The starting design was a 112-residue nanobody directed at a cyanophycin synthase-like N-terminal domain-containing protein from an unclassified Eggerthella. The target sequence may represent just one domain of that protein. All structures and binding outcomes described here were computationally predicted, not measured.

Target: MCSGELPLRALRVRVRPDRVEVEIVVAAERYAQTDSKLIAECLGHVPTLGQHACRNSVGPVFAAVMRSTSTPHLLEHLVIDAQTRAAKDPNRVFTGTTQWSAGDGLIAHVAFSYEDDLVALDALNRSLSFLNGVLIDQRG

Starting nanobody: EVQLVESGGGLVQAGGSLRLSCVASGITSDDDILAWYRQPPGNERDWVATIIDEEGFVADSVKGRFTVSRDNAKNTLYLQMNSLEPEDTATYYCWDVISAIWGQGTLVTVSS

This is the structural model for those sequences.
């Protein structure tokens, strides 16, 4: 475990029948937005990251916005990818949403569908560890 | 429809240099993320480099030796490989992130 405050932390996690909902606290503004350097590193380790369907104003997939979006949004897609790789059905599609909380730009509400809640929670933990590691290395 | 064609592979001695090319067609102005991966014999495909717009990023294992660039007038992505080592022997693939299209690959063999 890193000393000091992690860039992204799960404040609350709630497993609903059809989705996991998580509040993500971003420790500082320098960790809140993606950039090309962060995305290149993530793509190198998760090459399918940009392929997920993503509702956005630019294009049909996450790749269209991923270099200029919130890091909780990137986390959502990392979790989707991790669940896709772990899924027993190779055609299973996972979906998610991310929004900043009203009135506070450093807390985001992330939600994602799941097939198996333990797999989904493991995917969340591993994705947080991965993303936090990259953020600490590049911006800490 | 996106098509990617790699070229420039071949046999080269350790310490040598080689420049790979990937000619991309069907790329739109929004499709500006291209990458190089390599697959060593008997191993999984490894990331080598990514270019986003005109800014290049390389894997730690090749930092200082490889450079990625593009020429938009020719729709061509390049990988400049210097100080080649036998461990760089692999089939090198061009990858378009948005379309999920791979090229056919070009073989690089580095002899000791």
């Amino acid at each position: 475990m890193c000393s000091g405050e992690l860039p992204l932390r799960a404040l609350r996690v709630r497993v609903r029948p059809d989705r996991v909902e998580v509040e993500i606290v971003v420790a500082a503004e320098r960790y809140a937005q993606t950039d090309s350097k962060l995305i290149a590193e993530c793509l190198g380790h998760v090459p399918t990251l940009g392929q997920h369907a993503c509702r956005n104003s630019v294009g049909p997939v996450f790749a269209a916005v991923m270099r200029s979006t919130s890091t909780p949004h990137l986390l959502e897609h990392l979790v989707i990818d991790a669940q896709t790789r772990a899924a027993k059905d190779p055609n299973r599609v996972f979906t998610g949403t991310t929004q900043w909380s009203a009135g506070d730009g450093l807390i985001a509400h992330v939600a994602f569908s799941y097939e198996d809640d333990l797999v989904a929670l493991d995917a969340l933990n591993r994705s947080l560890s991965f993303l936090n590691g990259v953020l600490i290395d590049q911006r800490g | 429809e996106v098509q990617l064609v790699e070229s420039g592979g071949g046999l080269v001695q350790a310490g040598g240099s080689l420049r790979l090319s990937c000619v991309a067609s069907g790329i739109t102005s929004d499709d500006d993320i291209l990458a190089w991966y390599r697959q060593p014999p008997g191993n999984e495909r490894d990331w080598v480099a990514t270019i986003i717009d005109e800014e290049g990023f390389v894997a730690d294992s090749v930092k200082g030796r490889f450079t990625v660039s593009r020429d938009n007038a020719k729709n061509t992505l390049y990988l400049q490989m210097n100080s080649l080592e036998p461990e760089d022997t692999a089939t090198y693939y061009c990858w378009d992130v948005i379309s999920a299209i791979w090229g056919q690959g070009t073989l690089v063999t580095v002899s000791s």

Residues are numbered sequentially along each chain, without an antibody numbering scheme. The nanobody sat against a target helix and the neighbouring loops, using its framework as well as its three binding loops, the CDRs. In CDR2, Ile52 lay against the target's Ser36, Ala40 and Arg67, and Phe57 covered Ser36, Lys37 and Ala40. Framework Trp47 rested on target Ala40 and Gly44, while framework Tyr37 hydrogen-bonded to the backbone of Leu43 and leaned on Pro47. In CDR3, Val97 met target Leu43 and Ala100 met Gln51. Asp32 in CDR1 formed a salt bridge with target Arg67.

Each trial altered the best design so far, called the reference, and was compared with it. Substitutions always refer to the nanobody.

## Trial 1: D30R and I98H

D30R reversed the charge of Asp30, a CDR1 residue with no lasting target contact. I98H replaced Ile98 in CDR3, which only grazed target Ala63. Predicted binding was about the same, and neither substitution was kept.

His98 settled against Ala63, while Arg30 found no partner. Target Arg67 lost its salt bridge with nanobody Asp32 and gained a hydrogen bond to the backbone of Asp31, so gains and losses may have cancelled.

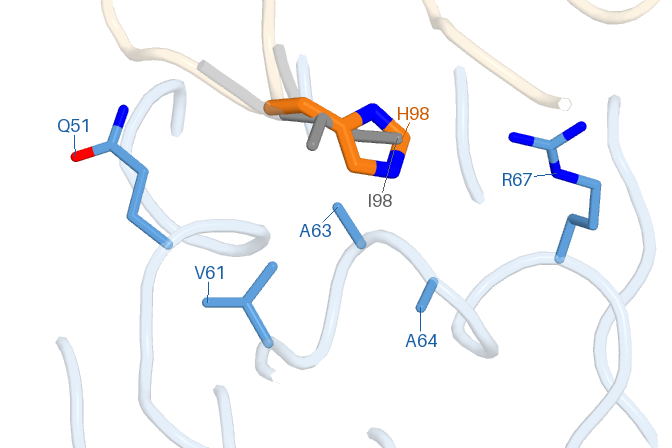
I98H is shown near target Gln51, Ala63 and Arg67, with the old side chain gray, the new one orange and target residues blue. Dashes in these pictures mark polar contacts in a single prediction; the discussion ignores those that don't recur across predictions.

## Trial 2: I33V and I98G

I33V shortened Ile33 in CDR1, which lightly touched target Leu43, Met66 and Arg67. I98G removed the side chain that brushed Ala63. The result was a large predicted loss, and the reference stood.

The variant could not be placed reliably on the target. Both substitutions removed nonpolar surface, and glycine may also have loosened CDR3, but their shares could not be separated here.

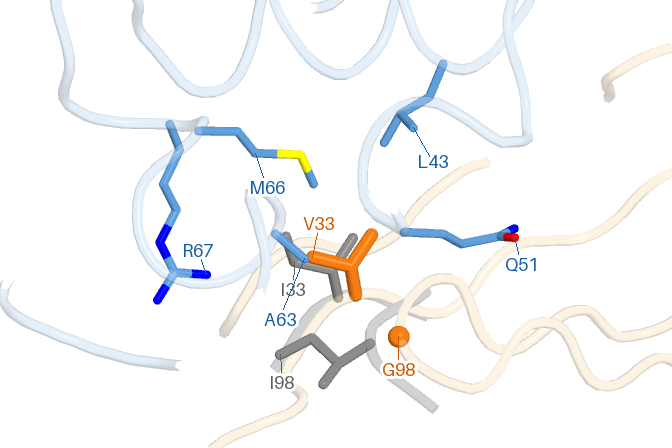
I33V and I98G are shown with target Leu43, Gln51, Ala63, Met66 and Arg67.

## Trial 3: S99R

Ser99 in CDR3 had no regular contact with the target, and S99R put a long, positively charged side chain in its place. The predicted effect was negative, so the substitution was set aside.

Arg99 made no steady contact either, and the bridge from nanobody Asp32 to target Arg67 disappeared. In this setting, arginine seemed to disturb the fit without adding anything.

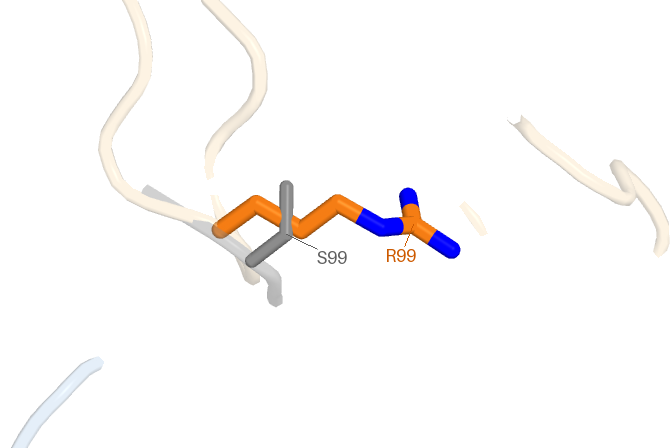
S99R is shown with no target residue close enough to be drawn.

## Trial 4: T50L and F57H

Both substitutions lay in CDR2. T50L enlarged Thr50, which just reached target Ala40, and F57H replaced the ring covering Ser36, Lys37 and Ala40. Predicted binding was weaker, and the pair was dropped.

No dependable pose emerged. The smaller, more polar histidine may have covered the helix less well than phenylalanine, or leucine may have crowded Ala40.

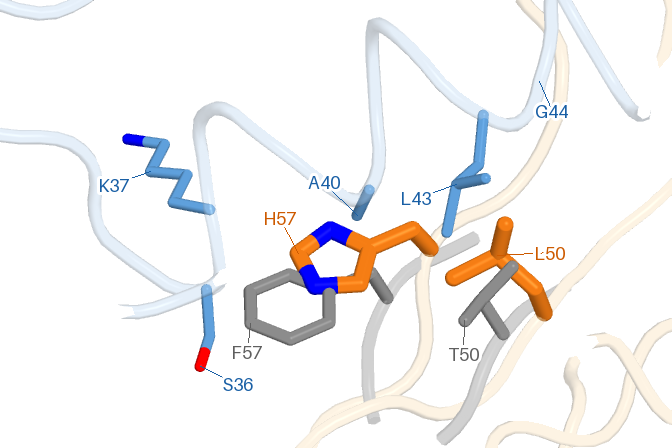
F57H and T50L are shown beside target Ser36, Lys37, Ala40, Leu43 and Gly44.

## Trial 5: T50M and W95L

T50M gave Thr50, at the edge of target Ala40, a longer and more flexible side chain. W95L replaced Trp95 in CDR3, which skimmed target Pro47 and Gln51. There was no appreciable predicted change, and the reference was retained.

Met50 lay against Ala40 and Leu43, and nanobody Ile33 also closed on Leu43. Leu95 had no steady contact, however, and the Asp32 salt bridge was lost. Better coverage of the helix may have offset those losses.

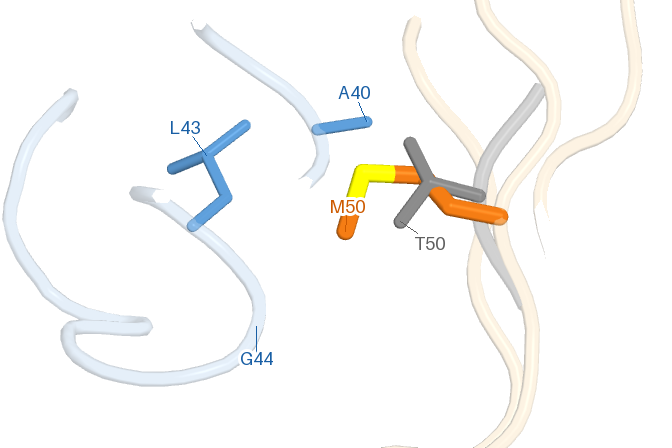
T50M is shown with target Ala40, Leu43 and Gly44.

## Trial 6: I98H

I98H was now made alone, replacing the isoleucine that had marginal contact with target Ala63. The predicted effect was neutral, and it was not adopted.

His98 again rested on Ala63, and nanobody Ile33 engaged target Leu43, while Asp32 lost its bridge to Arg67. The flat ring evidently fitted beside the small alanine, but offered no net advantage by itself.

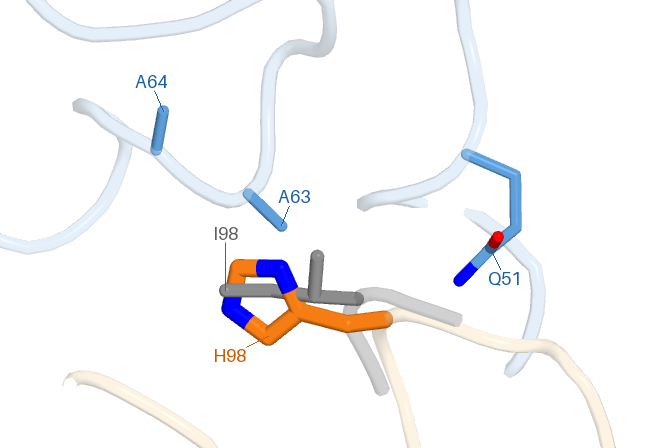
I98H is shown near target Gln51, Ala63 and Ala64.

## Trial 7: D53F and F57I

D53F exchanged Asp53, a CDR2 carboxylate lightly touching target Arg67, for an aromatic ring. F57I put a branched aliphatic side chain in place of the ring over Ser36, Lys37 and Ala40. Predicted binding was far weaker, and both were discarded.

The variant had no trustworthy placement. Losing a negative charge near arginine and losing a broad surface against the helix were both plausible causes.

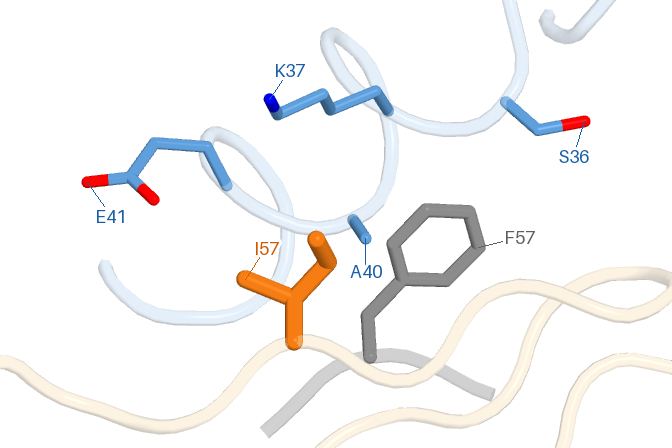
F57I is shown with target Ser36, Lys37, Ala40 and Glu41.

## Trial 8: I52P and F57R

I52P and F57R changed two CDR2 residues that shared target Ser36 and Ala40, with Ile52 also reaching Arg67 and Phe57 reaching Lys37. A large predicted loss followed, leaving the starting design as the reference.

Again the pose was unresolved. Proline restricts the backbone and lacks an amide hydrogen, so it may have distorted the loop. Arginine would have brought a positive charge close to Lys37.

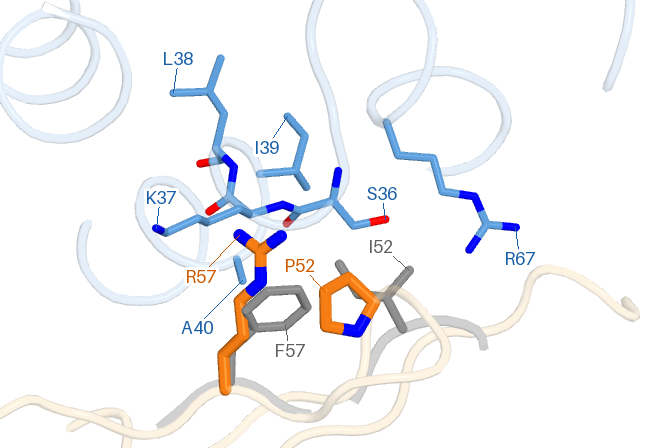
F57R and I52P are shown with the variant laid onto the earlier design's pose, near target Ser36, Lys37, Ile39, Ala40 and Arg67.

## Trial 9: I98H and S99R

I98H and S99R were combined at adjacent CDR3 positions, where Ile98 had grazed target Ala63 and Ser99 had lacked a steady partner. Together they gave a predicted gain, and this variant became the reference.

His98 lay against Ala63 and made a backbone hydrogen bond to target Gln51, which Arg99 touched only lightly. Nanobody Trp95 gained a hydrogen bond to the backbone of target Pro47, and Ile52 reached Ile39. At target Arg67, a bond to the Asp31 backbone replaced the Asp32 salt bridge. Since I98H alone had been neutral and S99R alone unfavorable, the benefit belonged to the pair, perhaps through a better seating of CDR3.

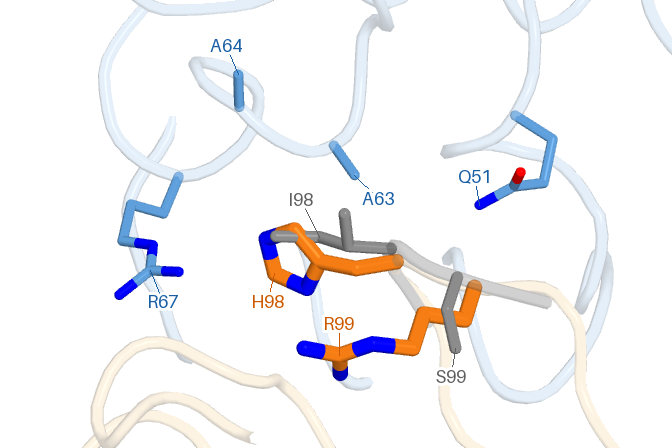
I98H and S99R are shown with target Gln51, Ala63, Ala64 and Arg67.

## Trial 10: A100G

A100G removed the methyl group of Ala100, the CDR3 residue resting on target Gln51. Predicted binding was stronger, and the substitution joined the reference.

Gly100 kept only slight contact with Gln51, while nanobody Trp95 now pressed against it. Backbone hydrogen bonds from Val97 and His98 to Gln51 were lost. Glycine's small size and backbone freedom may have let the indole ring settle, a fit apparently worth more than those bonds.

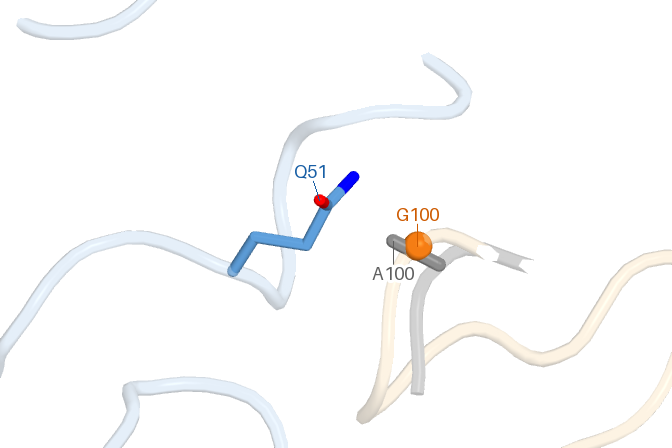
A100G is shown beside target Gln51.

## Trial 11: D31G

D31G stripped the side chain from Asp31 in CDR1, whose backbone hydrogen-bonded to target Arg67. Predicted binding was essentially unchanged, so aspartate stayed.

Gly31 made the same bond. An interaction carried by the main chain can survive the loss of a side chain, which probably explained the tolerance.

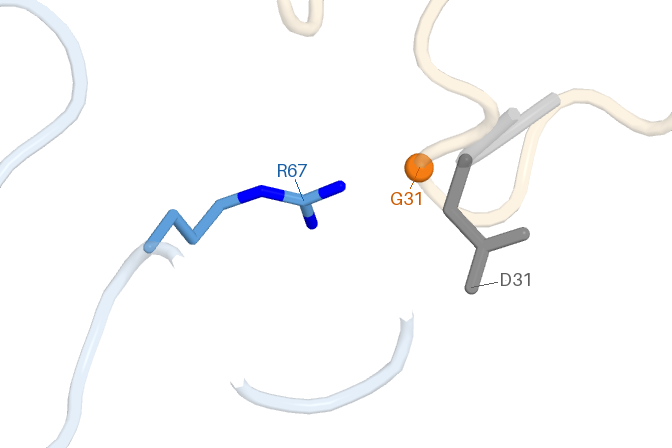
D31G is shown beside target Arg67.

## Trial 12: I33V

I33V took one carbon from Ile33, which in the reference lay against target Met66 and Arg67. The predicted effect was strongly negative, and isoleucine was retained.

Val33 still met Met66 but no longer lay against Arg67. Isoleucine's extra reach seemed necessary to fill this space, and it may also have supported the shape of CDR1. The same shortening could have contributed to the loss in trial 2.

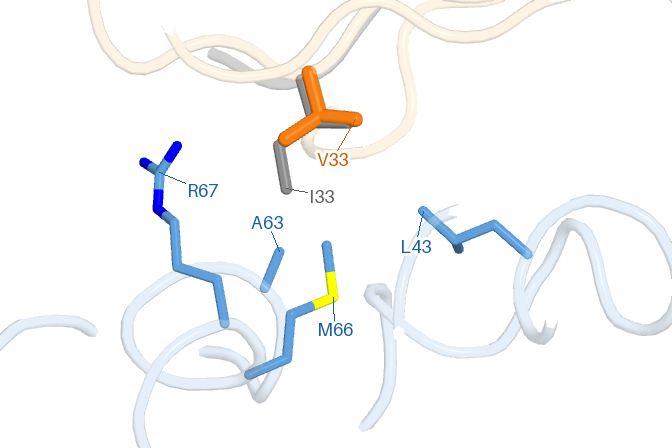
I33V is shown with target Leu43, Ala63, Met66 and Arg67.

## Trial 13: S29I and V58A

S29I made Ser29 in CDR1 larger and nonpolar, while V58A trimmed Val58 in CDR2. Neither original residue had a persistent target contact. The pair produced a predicted gain and was carried forward.

Neither new residue engaged the target. Nanobody Trp47 regained its contact with target Ala40, and the bond from the Asp31 backbone to Arg67 was lost. The contacts did not clearly explain the gain, which may have been indirect and could not be assigned to either substitution.

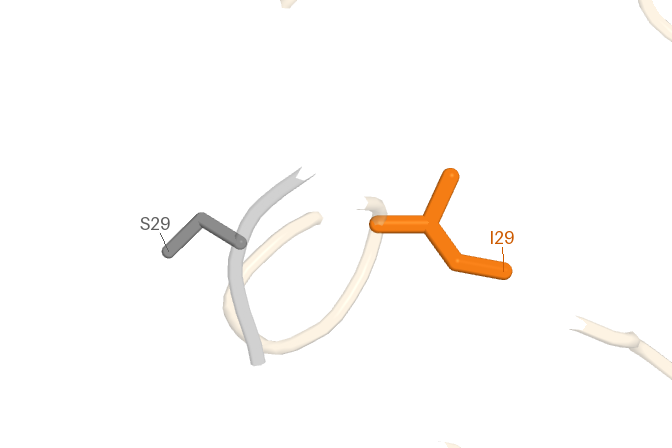
S29I is shown with the old binder laid onto the new pose and no target residue close enough to be drawn.

## Trial 14: H98I

H98I restored the original isoleucine in place of His98, which rested on target Ala63. Predicted binding fell sharply, and the reference kept its histidine.

Ile98 also lay against Ala63 and even made a backbone hydrogen bond to Gln51, so the contacts did not account for the loss. Taken with trials 3, 6 and 9, the result suggested that histidine mattered when Arg99 was its neighbour.

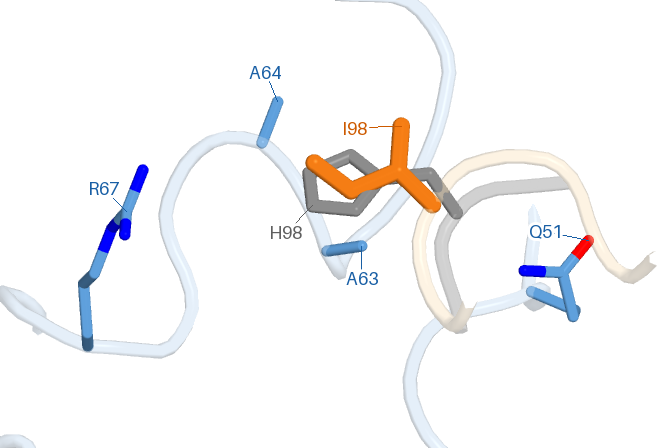
H98I is shown with target Gln51, Ala63, Ala64 and Arg67.

## Trial 15: D53W and W95F

D53W replaced Asp53, which by now formed a salt bridge with target Arg67. W95F replaced Trp95, which lay against Pro47 and Gln51 and hydrogen-bonded to the Pro47 backbone. The outcome was a predicted loss, and neither was kept.

Trp53 rested on Arg67 without pairing its charge, and nanobody Ile52 lost contact with that arginine. Phe95, lacking the indole NH, kept only the nonpolar contact with Pro47. Each substitution gave up a polar interaction, and either could have been responsible.

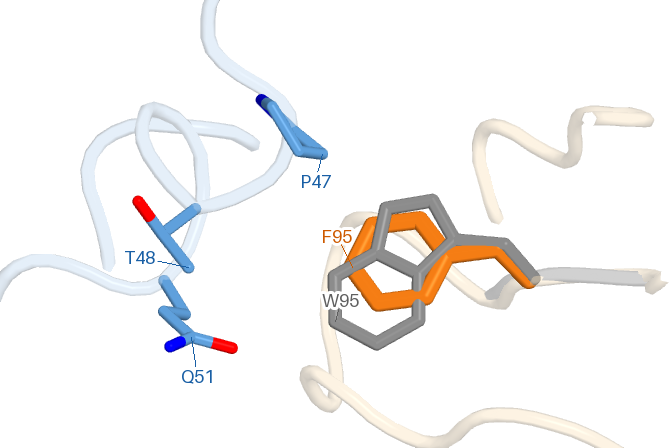
W95F is shown with target Pro47, Thr48 and Gln51.

## Trial 16: F57R

F57R, this time alone, replaced the phenylalanine spanning target Ser36, Lys37 and Ala40. Predicted binding was much weaker, and Phe57 remained.

No reliable pose was obtained. Variants carrying histidine or isoleucine here had also fared poorly, though alongside other substitutions. The simplest inference was that this stretch of helix suited a flat, nonpolar ring, with repulsion from Lys37 a possible added cost for arginine.

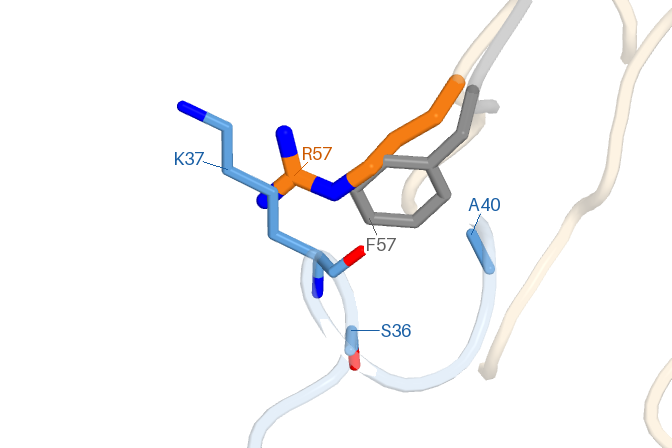
F57R is shown with target Ser36, Lys37 and Ala40.

## The final design

The best design was the reference established in trial 13, carrying S29I, V58A, I98H, S99R and A100G. Its predicted binding was far stronger than that of the starting design, and its interface was modelled with moderate confidence.

Final nanobody: EVQLVESGGGLVQAGGSLRLSCVASGITIDDDILAWYRQPPGNERDWVATIIDEEGFAADSVKGRFTVSRDNAKNTLYLQMNSLEPEDTATYYCWDVHRGIWGQGTLVTVSS

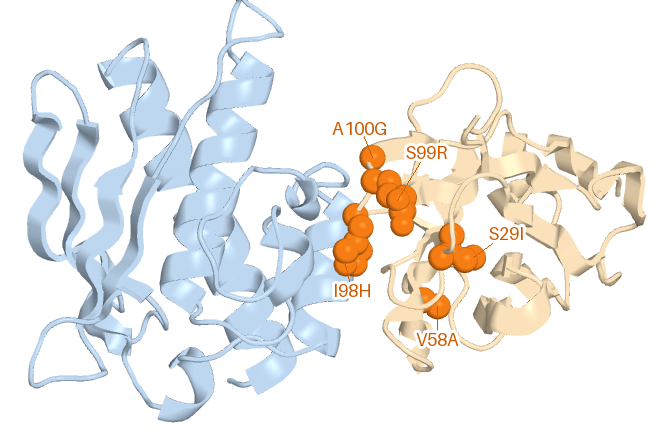
The whole final complex is shown with the target pale blue, the binder pale orange and the side chains that differ from the start as orange spheres.

## What the predictions favored

Along the target helix from Ser36 to Gly44, the predictions favored aromatic and aliphatic coverage from nanobody Phe57, Ile52, Trp47, Tyr37 and Val97, with Thr50 beside target Ala40. The last three of those five were never varied, so their value was inferred from contacts alone. Near target Met66 and Arg67, the preferred arrangement was a full-length isoleucine at nanobody position 33 and an aspartate at 53. The original Asp32 salt bridge appeared dispensable, as did the Asp31 side chain.

In CDR3, the predictions favored tryptophan at 95, able both to cover target Pro47 and Gln51 and to donate a hydrogen bond, together with glycine at 100. His98, against target Ala63, and Arg99 were favored as a pair. Ile29 and Ala58 also helped as a pair, without steady target contact.

The clearest changes to avoid were arginine at 57, valine at 33 and isoleucine at 98 beside Arg99. Proline at 52, glycine at 98 and aromatic rings at 53 were also suspect, although each appeared only alongside another substitution.